Q: The target is the plasmid stabilization system protein ParE: MEVKVLWSDTALGQLEDIYSYYKEKASPTVARKIVKKLIEVSLILESNPMVGVLEPLLKGRVYGKEYRFLVEKNYKIIYCFNANIVEVMAVFDARQNPEKLKALTD

The starting nanobody, numbered sequentially along its chain, is: QVQLVESGGGLVQAGGSLRLSCAASGSISRIKAMGWYRQAPGKQRELVAAIDSDGDTDYGDFVKGRFTISRGNAKNTVYLQMNSLSVEDTAVYYCAAGLSEIGWFLPDYWGQGTQVTVSS

Structure prediction before any mutation:
């Protein structure tokens, strides 16, 4: 099965924000390590797109669409899978207010 | 749009050295990172080296100090100096460029690749 993993503009922006935060607060090396790991974890979806846990806050919010997530340290990687395409919709610190996830479905 | 042209590949004996070059042209003012990836037969494409607009570099773990990425005077050219080559370094080497700070890992543009073959 050939599954492509794509990143939404929202998720790309969140990766860039994570990179910029750690580049400033720690170092470019730390920032790259964190972003690299988040991208590597998402690549698991190329071979196993259904591995993520269903996201309960988004269940049933868009007809025909189920949101799933992977966890890497403090981060949730939110994605959906349809027609052999995985789209990463968001990457965010799981310690933040989870109600902000509902904006993905607006 | 950005075009990337690699040169400097070829055949080299184990223990030898090779220098790859990549020239970027087109809409180059927006490039924030450039680098090199490689793909050996039967393997996934992997990061070799990258350099950003601030001059910060990163290398793949397998490099182990043998390779050095650098930028040319015009800032639109990157070089990869490869020393102490072994047969395991045989691959197609691709130049890559990114338009964002995370372009180290999600490049927007790719070259056509240059073959490096290390003989024992």
């Amino acid at each position: 099965m050939e599954v492509k993993v794509l990143w939404s503009d929202t998720a790309l922006g969140q990766l860039e924000d994570i990179y910029s935060y750690y580049k400033e607060k720690a170092s470019p090396t730390v920032a790259r390590k964190i972003v690299k790991k988040l991208i590597e974890v998402s690549l698991i979806l190329e071979s196993n797109p259904m591995v993520g846990v269903l996201e309960p806050l988004l269940k049933g919010r868009v007809y025909g669409k189920e949101y799933r997530f992977l966890v890497e340290k403090n981060y949730k990687i939110i994605y959906c899978f349809n027609a052999n395409i995985v789209e990463v919709m968001a990457v965010f610190d799981a310690r933040q207010n989870p109600e902000k996830l509902k904006a993905l479905t607006d | 749009q950005v075009q990337l042209v690699e040169s400097g590949g070829g055949l080299v004996q184990a223990g030898g050295s090779l220098r790859l070059s990549c020239a970027a042209s087109g809409s180059i003012s927006r490039i924030k990172a450039m680098g090199w990836y490689r793909q050996a037969p039967g393997k996934q494409r992997e990061l070799v080296a990258a350099i950003d607009s601030d001059g910060d570099t990163d290398y793949g773990d397998f490099v182990k100090g043998r390779f050095t990425i650098s930028r040319g005077n015009a800032k639109n050219t990157v070089y990869l100096q490869m020393n102490s080559l072994s047969v395991e370094d045989t691959a197609v080497y691709y130049c890559a460029a990114g338009l964002s700070e995370i372009g180290w890992f999600l490049p927007d543009y790719w070259g056509q690749g240059t073959q490096v073959t290390v003989s024992s």

A: Every structure and outcome here is a computed prediction, and none has been measured.

Q: What's the likely effect of changing the binder's serine 100 to threonine, glutamate 101 to leucine, isoleucine 102 to valine and tryptophan 104 to tyrosine?

A: Likely a loss in binding, so the starting design remains the incumbent. The original residues, all in the CDR3 loop, contact target Leu15, Glu16, Tyr19, Arg32 and Val35. The mutant cannot be placed reliably, which leaves the cause unclear.

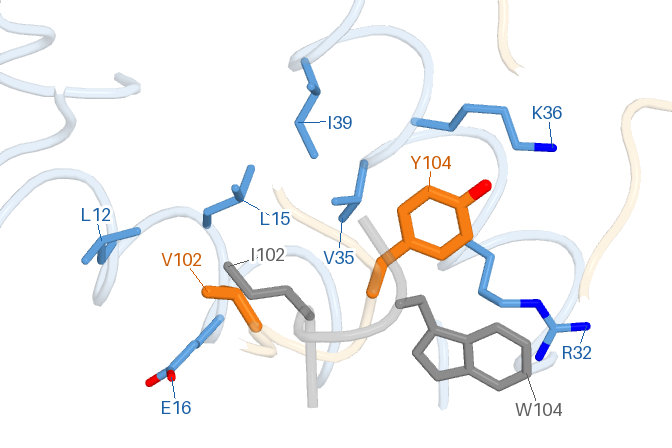
Isoleucine 102 to valine and tryptophan 104 to tyrosine near target Leu15 and Arg32, with old side chains gray, new ones orange and target residues blue. Throughout, dashed lines are the polar contacts of just the one model drawn; the description keeps to bonds found in a majority of the models.

Q: With serine 100 to threonine, glutamate 101 to leucine, tryptophan 104 to arginine and phenylalanine 105 to leucine, is the mutant going to bind worse?

A: Yes, it is predicted to bind far worse, with no dependable pose. Binder Trp104 rests against target Arg32, so an arginine there may bring like charges together.

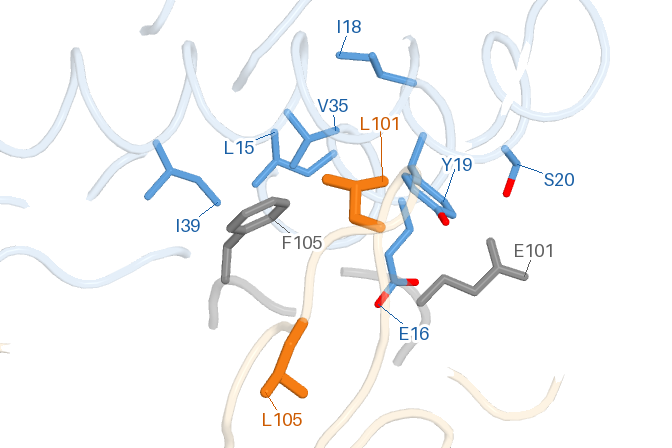
Glutamate 101 to leucine and phenylalanine 105 to leucine, overlaid on the incumbent's pose near target Tyr19 and Ile39.

Q: Do aspartate 54 to arginine, aspartate 56 to glutamate, serine 100 to glycine and leucine 106 to lysine make the binder stickier?

A: No, it is modelled as less sticky, and its placement is uncertain. Glycine may forfeit Ser100's hydrogen bond to target Glu16, while lysine puts charge where Leu106 meets the target's hydrophobic Ile39.

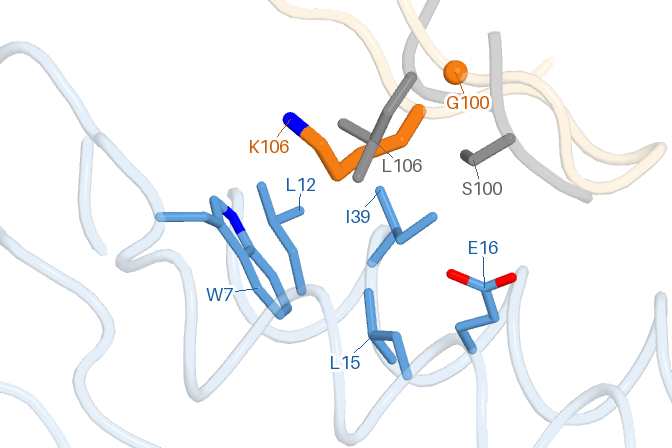
Leucine 106 to lysine and serine 100 to glycine near target Ile39 and Glu16.

Q: Do threonine 57 to tyrosine, isoleucine 102 to tryptophan, phenylalanine 105 to tyrosine and leucine 106 to methionine bring stronger binding than the incumbent's?

A: No, predicted binding roughly matches, and the incumbent stays. Trp102 adds contact with target Ile39 and a hydrogen bond to Glu16, and Met106 reaches target Trp7 and Leu12. But binder Tyr105 loses Ile39 and Ser100 loses its bond to Glu16, so gains and losses may cancel.

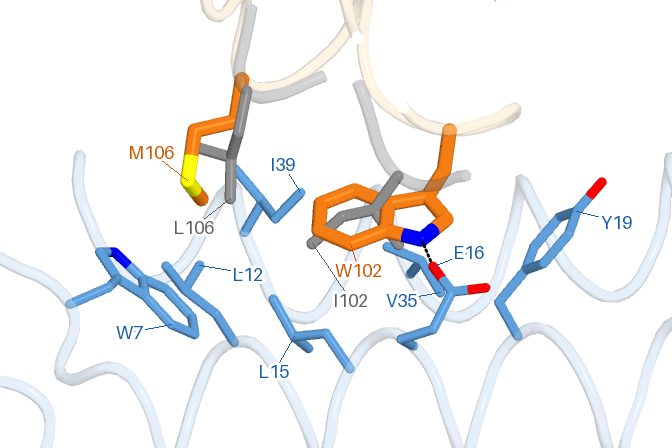
Isoleucine 102 to tryptophan and leucine 106 to methionine near target Trp7, Glu16 and Ile39.

Q: What's the likely effect of serine 29 to phenylalanine, leucine 99 to proline, serine 100 to aspartate and glutamate 101 to aspartate?

A: Likely a large loss, with no clear docking position. Aspartate at 100 may repel target Glu16, the serine's hydrogen-bond partner, and proline could distort CDR3.

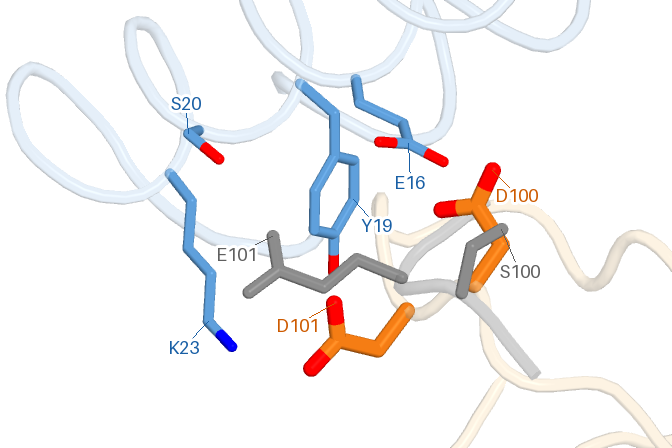
Serine 100 and glutamate 101 to aspartate, overlaid on the incumbent's pose near target Glu16 and Tyr19.

Q: Will aspartate 52 to leucine, serine 100 to threonine, isoleucine 102 to valine and phenylalanine 105 to leucine make binding worse?

A: No, predicted binding is far better, and this mutant becomes the incumbent. Leu105 trades target Arg32 for Val35 while keeping Lys36 and Ile39. Binder Glu101 gains a backbone hydrogen bond to target Glu16, and Trp104 reaches target Tyr19. Smaller hydrophobic side chains may seat the loop better, outweighing the lost salt bridge from Asp52 to target Arg32, though no single edit can be credited.

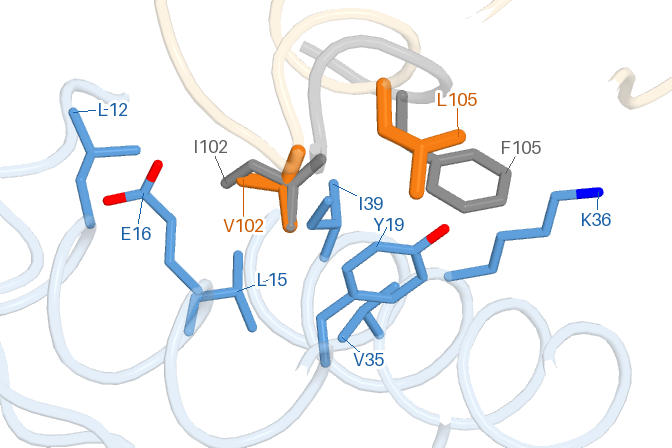
Isoleucine 102 to valine and phenylalanine 105 to leucine near target Leu15, Val35 and Ile39.

Q: Do threonine 57 to glutamate, valine 102 to arginine, tryptophan 104 to aspartate and leucine 106 to tyrosine make it stickier?

A: No, it is expected to be far less sticky, and no trustworthy pose emerges. Val102 nestles against target Leu15, Glu16 and Tyr19, a largely hydrophobic spot that may not accommodate arginine. Aspartate also removes the ring at 104 that meets target Tyr19 and Arg32.

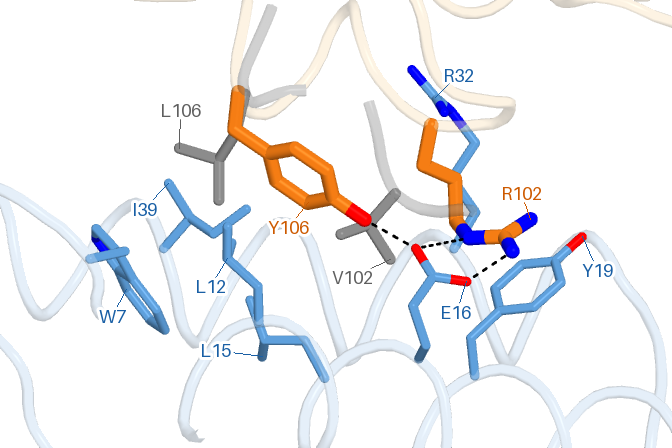
Leucine 106 to tyrosine and valine 102 to arginine near target Trp7, Leu15 and Tyr19.

Q: Do aspartate 58 to tryptophan, tryptophan 104 to leucine, leucine 105 to glutamine and leucine 106 to valine strengthen binding?

A: No, predicted binding weakens greatly, leaving the pose in doubt. Plausible costs are removing Asp58's salt bridges to target Arg32 and Lys36, and offering polar glutamine to target Val35 and Ile39.

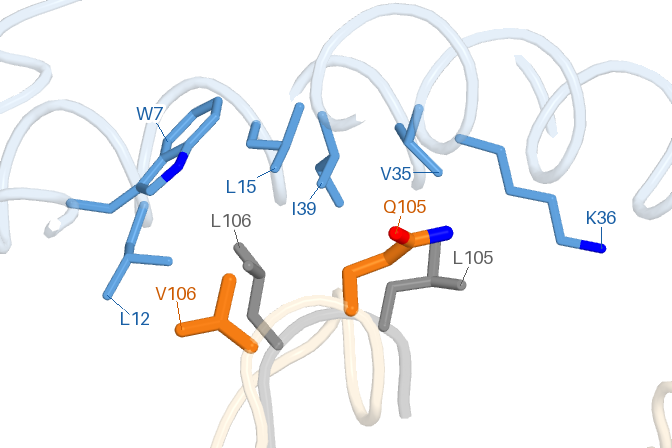
Leucine 105 to glutamine and leucine 106 to valine, overlaid on the incumbent's pose near target Trp7 and Ile39.

Q: What's the likely effect of glutamate 101 to lysine, valine 102 to phenylalanine, tryptophan 104 to tyrosine and leucine 106 to tyrosine?

A: Likely a large loss. Phe102 adds target Val35, but Tyr104 makes no lasting contact and Tyr106 exchanges target Trp7 for Leu43. The backbone bond from 101 to target Glu16 disappears, as does binder Asp54's salt bridge to target Lys23. The added bulk may unseat the loop.

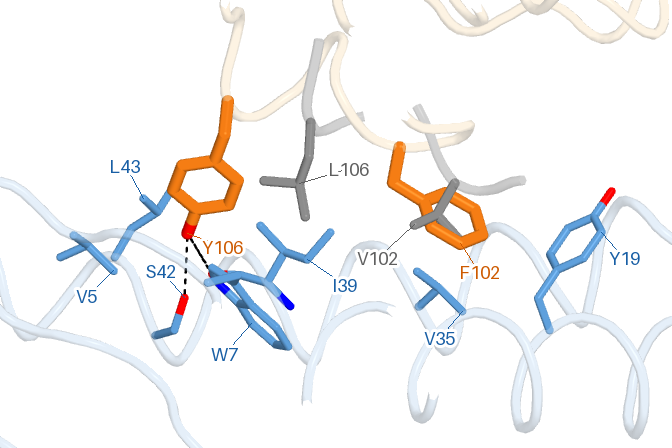
Valine 102 to phenylalanine and leucine 106 to tyrosine near target Val35, Ile39 and Leu43.

Q: With threonine 57 to isoleucine, glutamate 101 to leucine, glycine 103 to serine and tryptophan 104 to tyrosine, is the mutant going to bind worse?

A: No, it is predicted to bind better and becomes the incumbent. Leu101 keeps the backbone bond to target Glu16 and adds packing against Tyr19, while Ile57 forms a backbone hydrogen bond with target Arg32. Ser103 and Tyr104 only graze the target. Binder Lys32 gains a salt bridge to Glu16, and binder Asp54 and Asp56 hydrogen-bond to Tyr19. Removing a negative charge beside Glu16 may help.

This design contains all four edits of the first mutant, which lost ground, so their effect appears to depend on the surrounding residues.

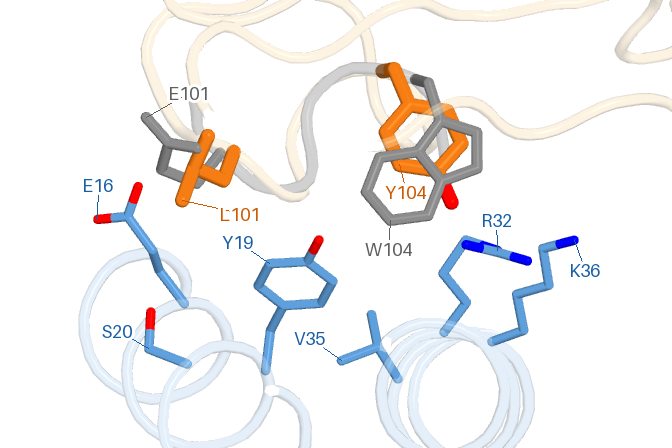
Glutamate 101 to leucine and tryptophan 104 to tyrosine near target Glu16, Tyr19 and Arg32.

Q: Do leucine 101 to aspartate, valine 102 to isoleucine, tyrosine 104 to tryptophan and leucine 105 to phenylalanine make it stickier?

A: No, it is modelled as far less sticky. Positions 102 and 105 keep their partners, but Asp101 loses target Glu16, and binder Lys32 loses its salt bridge there. That fits repulsion between the two acids, although the edit is not isolated.

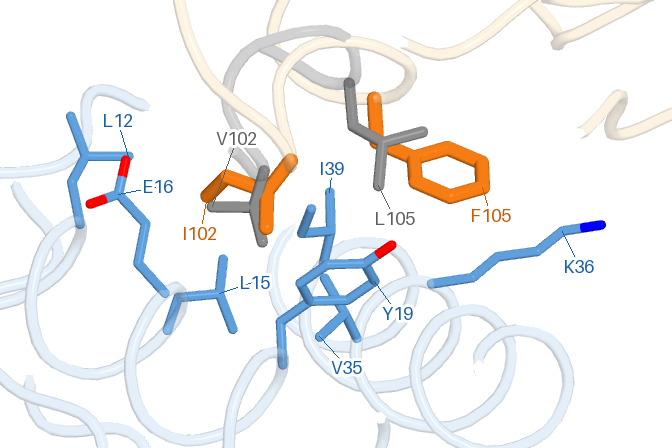
Valine 102 to isoleucine and leucine 105 to phenylalanine near target Leu15, Lys36 and Ile39.

Q: Do aspartate 54 to glutamate, aspartate 58 to serine, valine 102 to leucine and leucine 106 to lysine bring stronger binding?

A: No, computed binding weakens sharply, and the binder shifts. Leu102 moves to target Trp7, Leu12 and Ile39, and Lys106 pairs with target Glu46. The new contacts apparently cannot replace the salt bridges that positions 54 and 58 lose with target Lys23, Arg32 and Lys36.

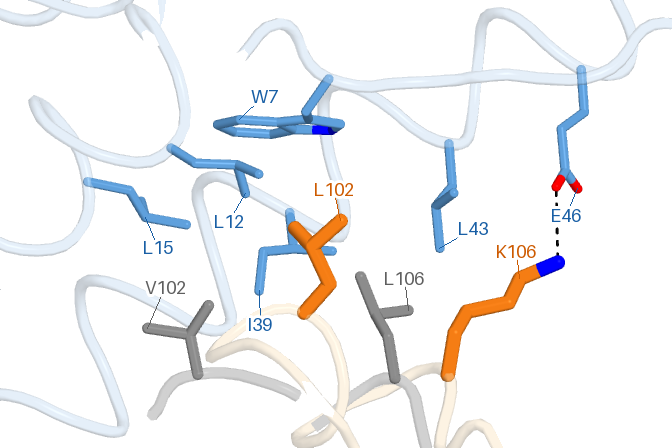
Valine 102 to leucine and leucine 106 to lysine near target Trp7 and Glu46, with the incumbent overlaid on the new pose.

Q: What's the likely effect of lysine 32 to histidine, aspartate 56 to tyrosine, serine 103 to leucine and tyrosine 104 to arginine?

A: Likely a large loss, with no settled pose. It may reflect removing two salt bridges, binder Lys32 to target Glu16 and binder Asp56 to target Arg32.

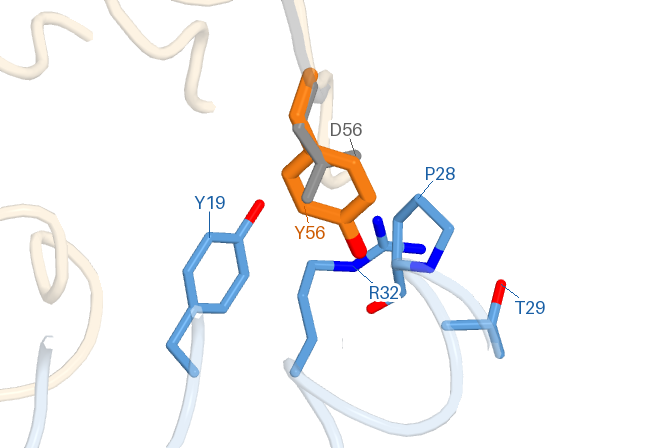
Aspartate 56 to tyrosine, overlaid on the incumbent's pose near target Tyr19 and Arg32.

Q: Will aspartate 58 to threonine, valine 102 to tyrosine, serine 103 to tyrosine and leucine 106 to valine make binding worse?

A: Yes, far worse in the prediction. The new contacts are uncertain, but threonine lacks the charge that pairs with target Arg32 and Lys36, and two tyrosines may crowd target Leu12 and Leu15.

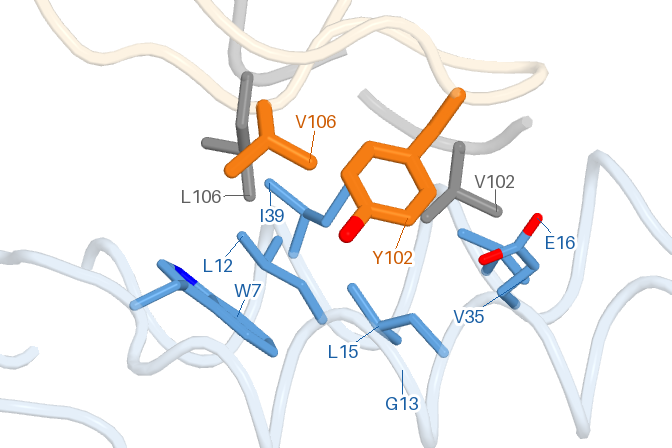
Valine 102 to tyrosine and leucine 106 to valine near target Trp7, Leu12 and Leu15.

Q: Do aspartate 54 to serine, aspartate 56 to threonine, isoleucine 57 to leucine and threonine 100 to aspartate make it stickier?

A: No, it is expected to be far less sticky and cannot be placed convincingly. Charge may explain this, since acids vanish beside the target's positive Lys23 and Arg32, and one appears beside its negative Glu16.

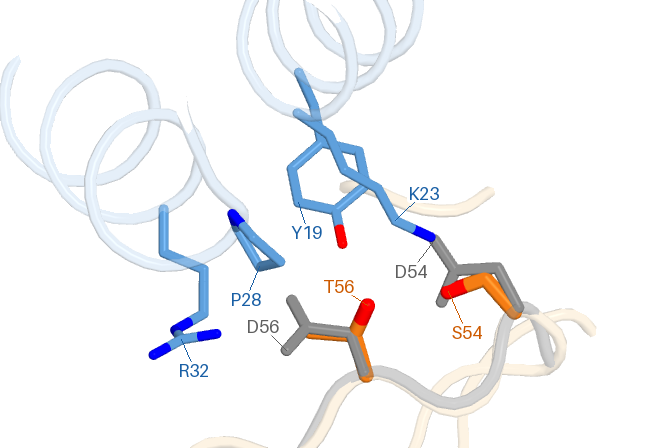
Aspartate 56 to threonine and aspartate 54 to serine, overlaid on the incumbent's pose near target Lys23 and Arg32.

Q: Do isoleucine 57 to threonine, leucine 101 to aspartate, valine 102 to glycine and tyrosine 104 to tryptophan strengthen binding?

A: No, predicted binding is far weaker, without a reliable pose. Glycine has no side chain to replace valine's packing against target Leu15, Tyr19 and Val35, and Asp101 may again repel target Glu16.

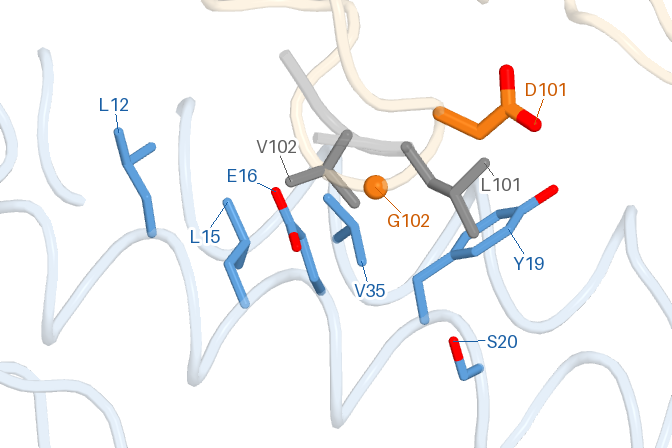
Valine 102 to glycine and leucine 101 to aspartate near target Leu15, Glu16 and Tyr19.

Q: What's the likely effect of isoleucine 57 to leucine, aspartate 58 to asparagine, leucine 101 to valine and valine 102 to threonine?

A: Likely a large loss, with the pose unresolved. Shapes change little, so chemistry may be responsible: Asn58 cannot form salt bridges, and Thr102 brings a hydroxyl to the target's hydrophobic Leu15 and Val35.

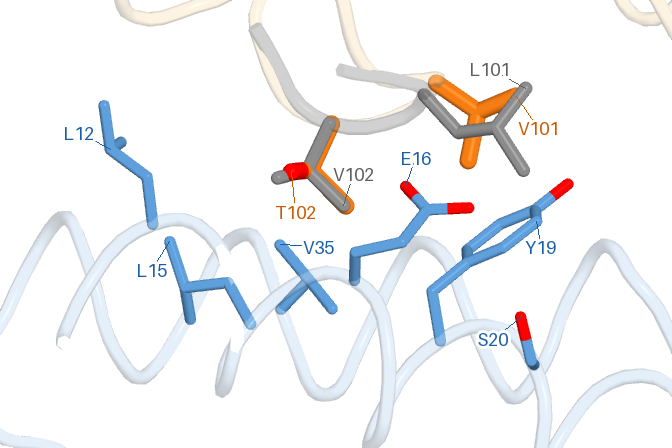
Valine 102 to threonine and leucine 101 to valine near target Leu15, Tyr19 and Val35.

Q: With aspartate 54 to glutamine, aspartate 56 to glutamine, aspartate 58 to tyrosine and valine 102 to lysine, is the mutant going to bind worse?

A: Yes, it is predicted to bind far worse, with no credible placement. The CDR2 loop loses all three acids facing target Lys23, Arg32 and Lys36, and burying lysine at 102 is probably costly.

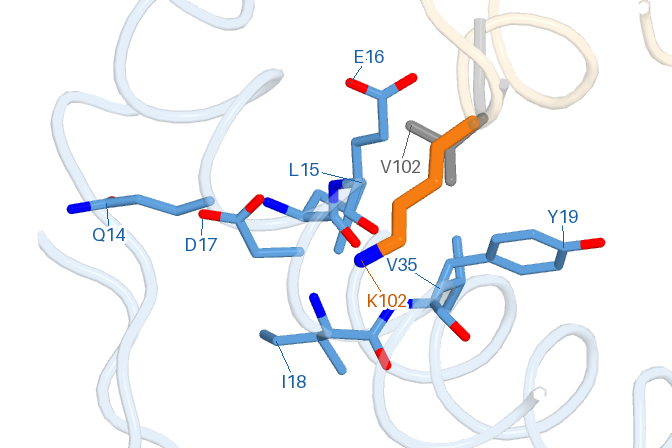
Valine 102 to lysine, overlaid on the incumbent's pose near target Leu15, Glu16 and Tyr19.

Q: Do aspartate 56 to glutamine, threonine 100 to phenylalanine, valine 102 to isoleucine and leucine 106 to phenylalanine make it stickier?

A: No, it is modelled as far less sticky, and its position is unclear. Glutamine gives up the salt bridge to target Arg32, and the larger CDR3 side chains may fit poorly against target Glu16, Trp7 and Ile39.

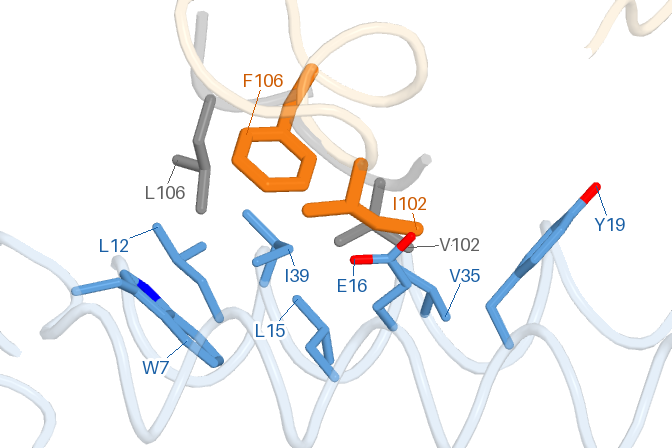
Valine 102 to isoleucine and leucine 106 to phenylalanine near target Trp7, Glu16 and Ile39.

Q: Which design is best overall?

A: The incumbent, which has a confidently modelled interface and far better predicted binding than the start: QVQLVESGGGLVQAGGSLRLSCAASGSISRIKAMGWYRQAPGKQRELVAAILSDGDIDYGDFVKGRFTISRGNAKNTVYLQMNSLSVEDTAVYYCAAGLTLVSYLLPDYWGQGTQVTVSS

It carries Leu52, Thr100, Val102 and Leu105 from one mutant, and Ile57, Leu101, Ser103 and Tyr104 from another.

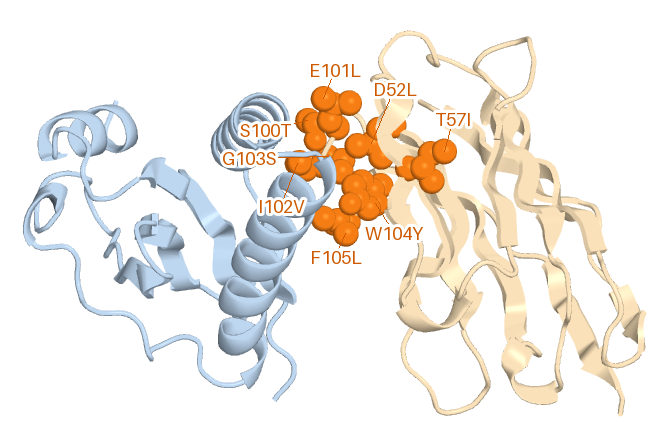
The final complex, with the target pale blue, the binder pale orange and side chains that differ from the start as orange spheres.

Q: What does this target want from a binder?

A: The predictions favor matched charges around a compact hydrophobic core. In CDR2, aspartates at 54, 56 and 58 pair with target Lys23, Arg32 and Lys36, while Leu52 rests on target Tyr19 and Ile57 makes a backbone bond with Arg32. Target Glu16 is best met by the binder's positive Lys32 and uncharged Thr100 and Leu101. Binder Val102 covers target Leu15, Tyr19 and Val35, and leucines at 105 and 106 cover target Lys36, Ile39 and Trp7.

The predictions disfavor removing those three aspartates, placing acids at 100 or 101, and putting polar or charged side chains at 102, 105 or 106. Larger residues at those last three positions give a tie at best. Because the edits always come in groups, each preference is an inference from combinations.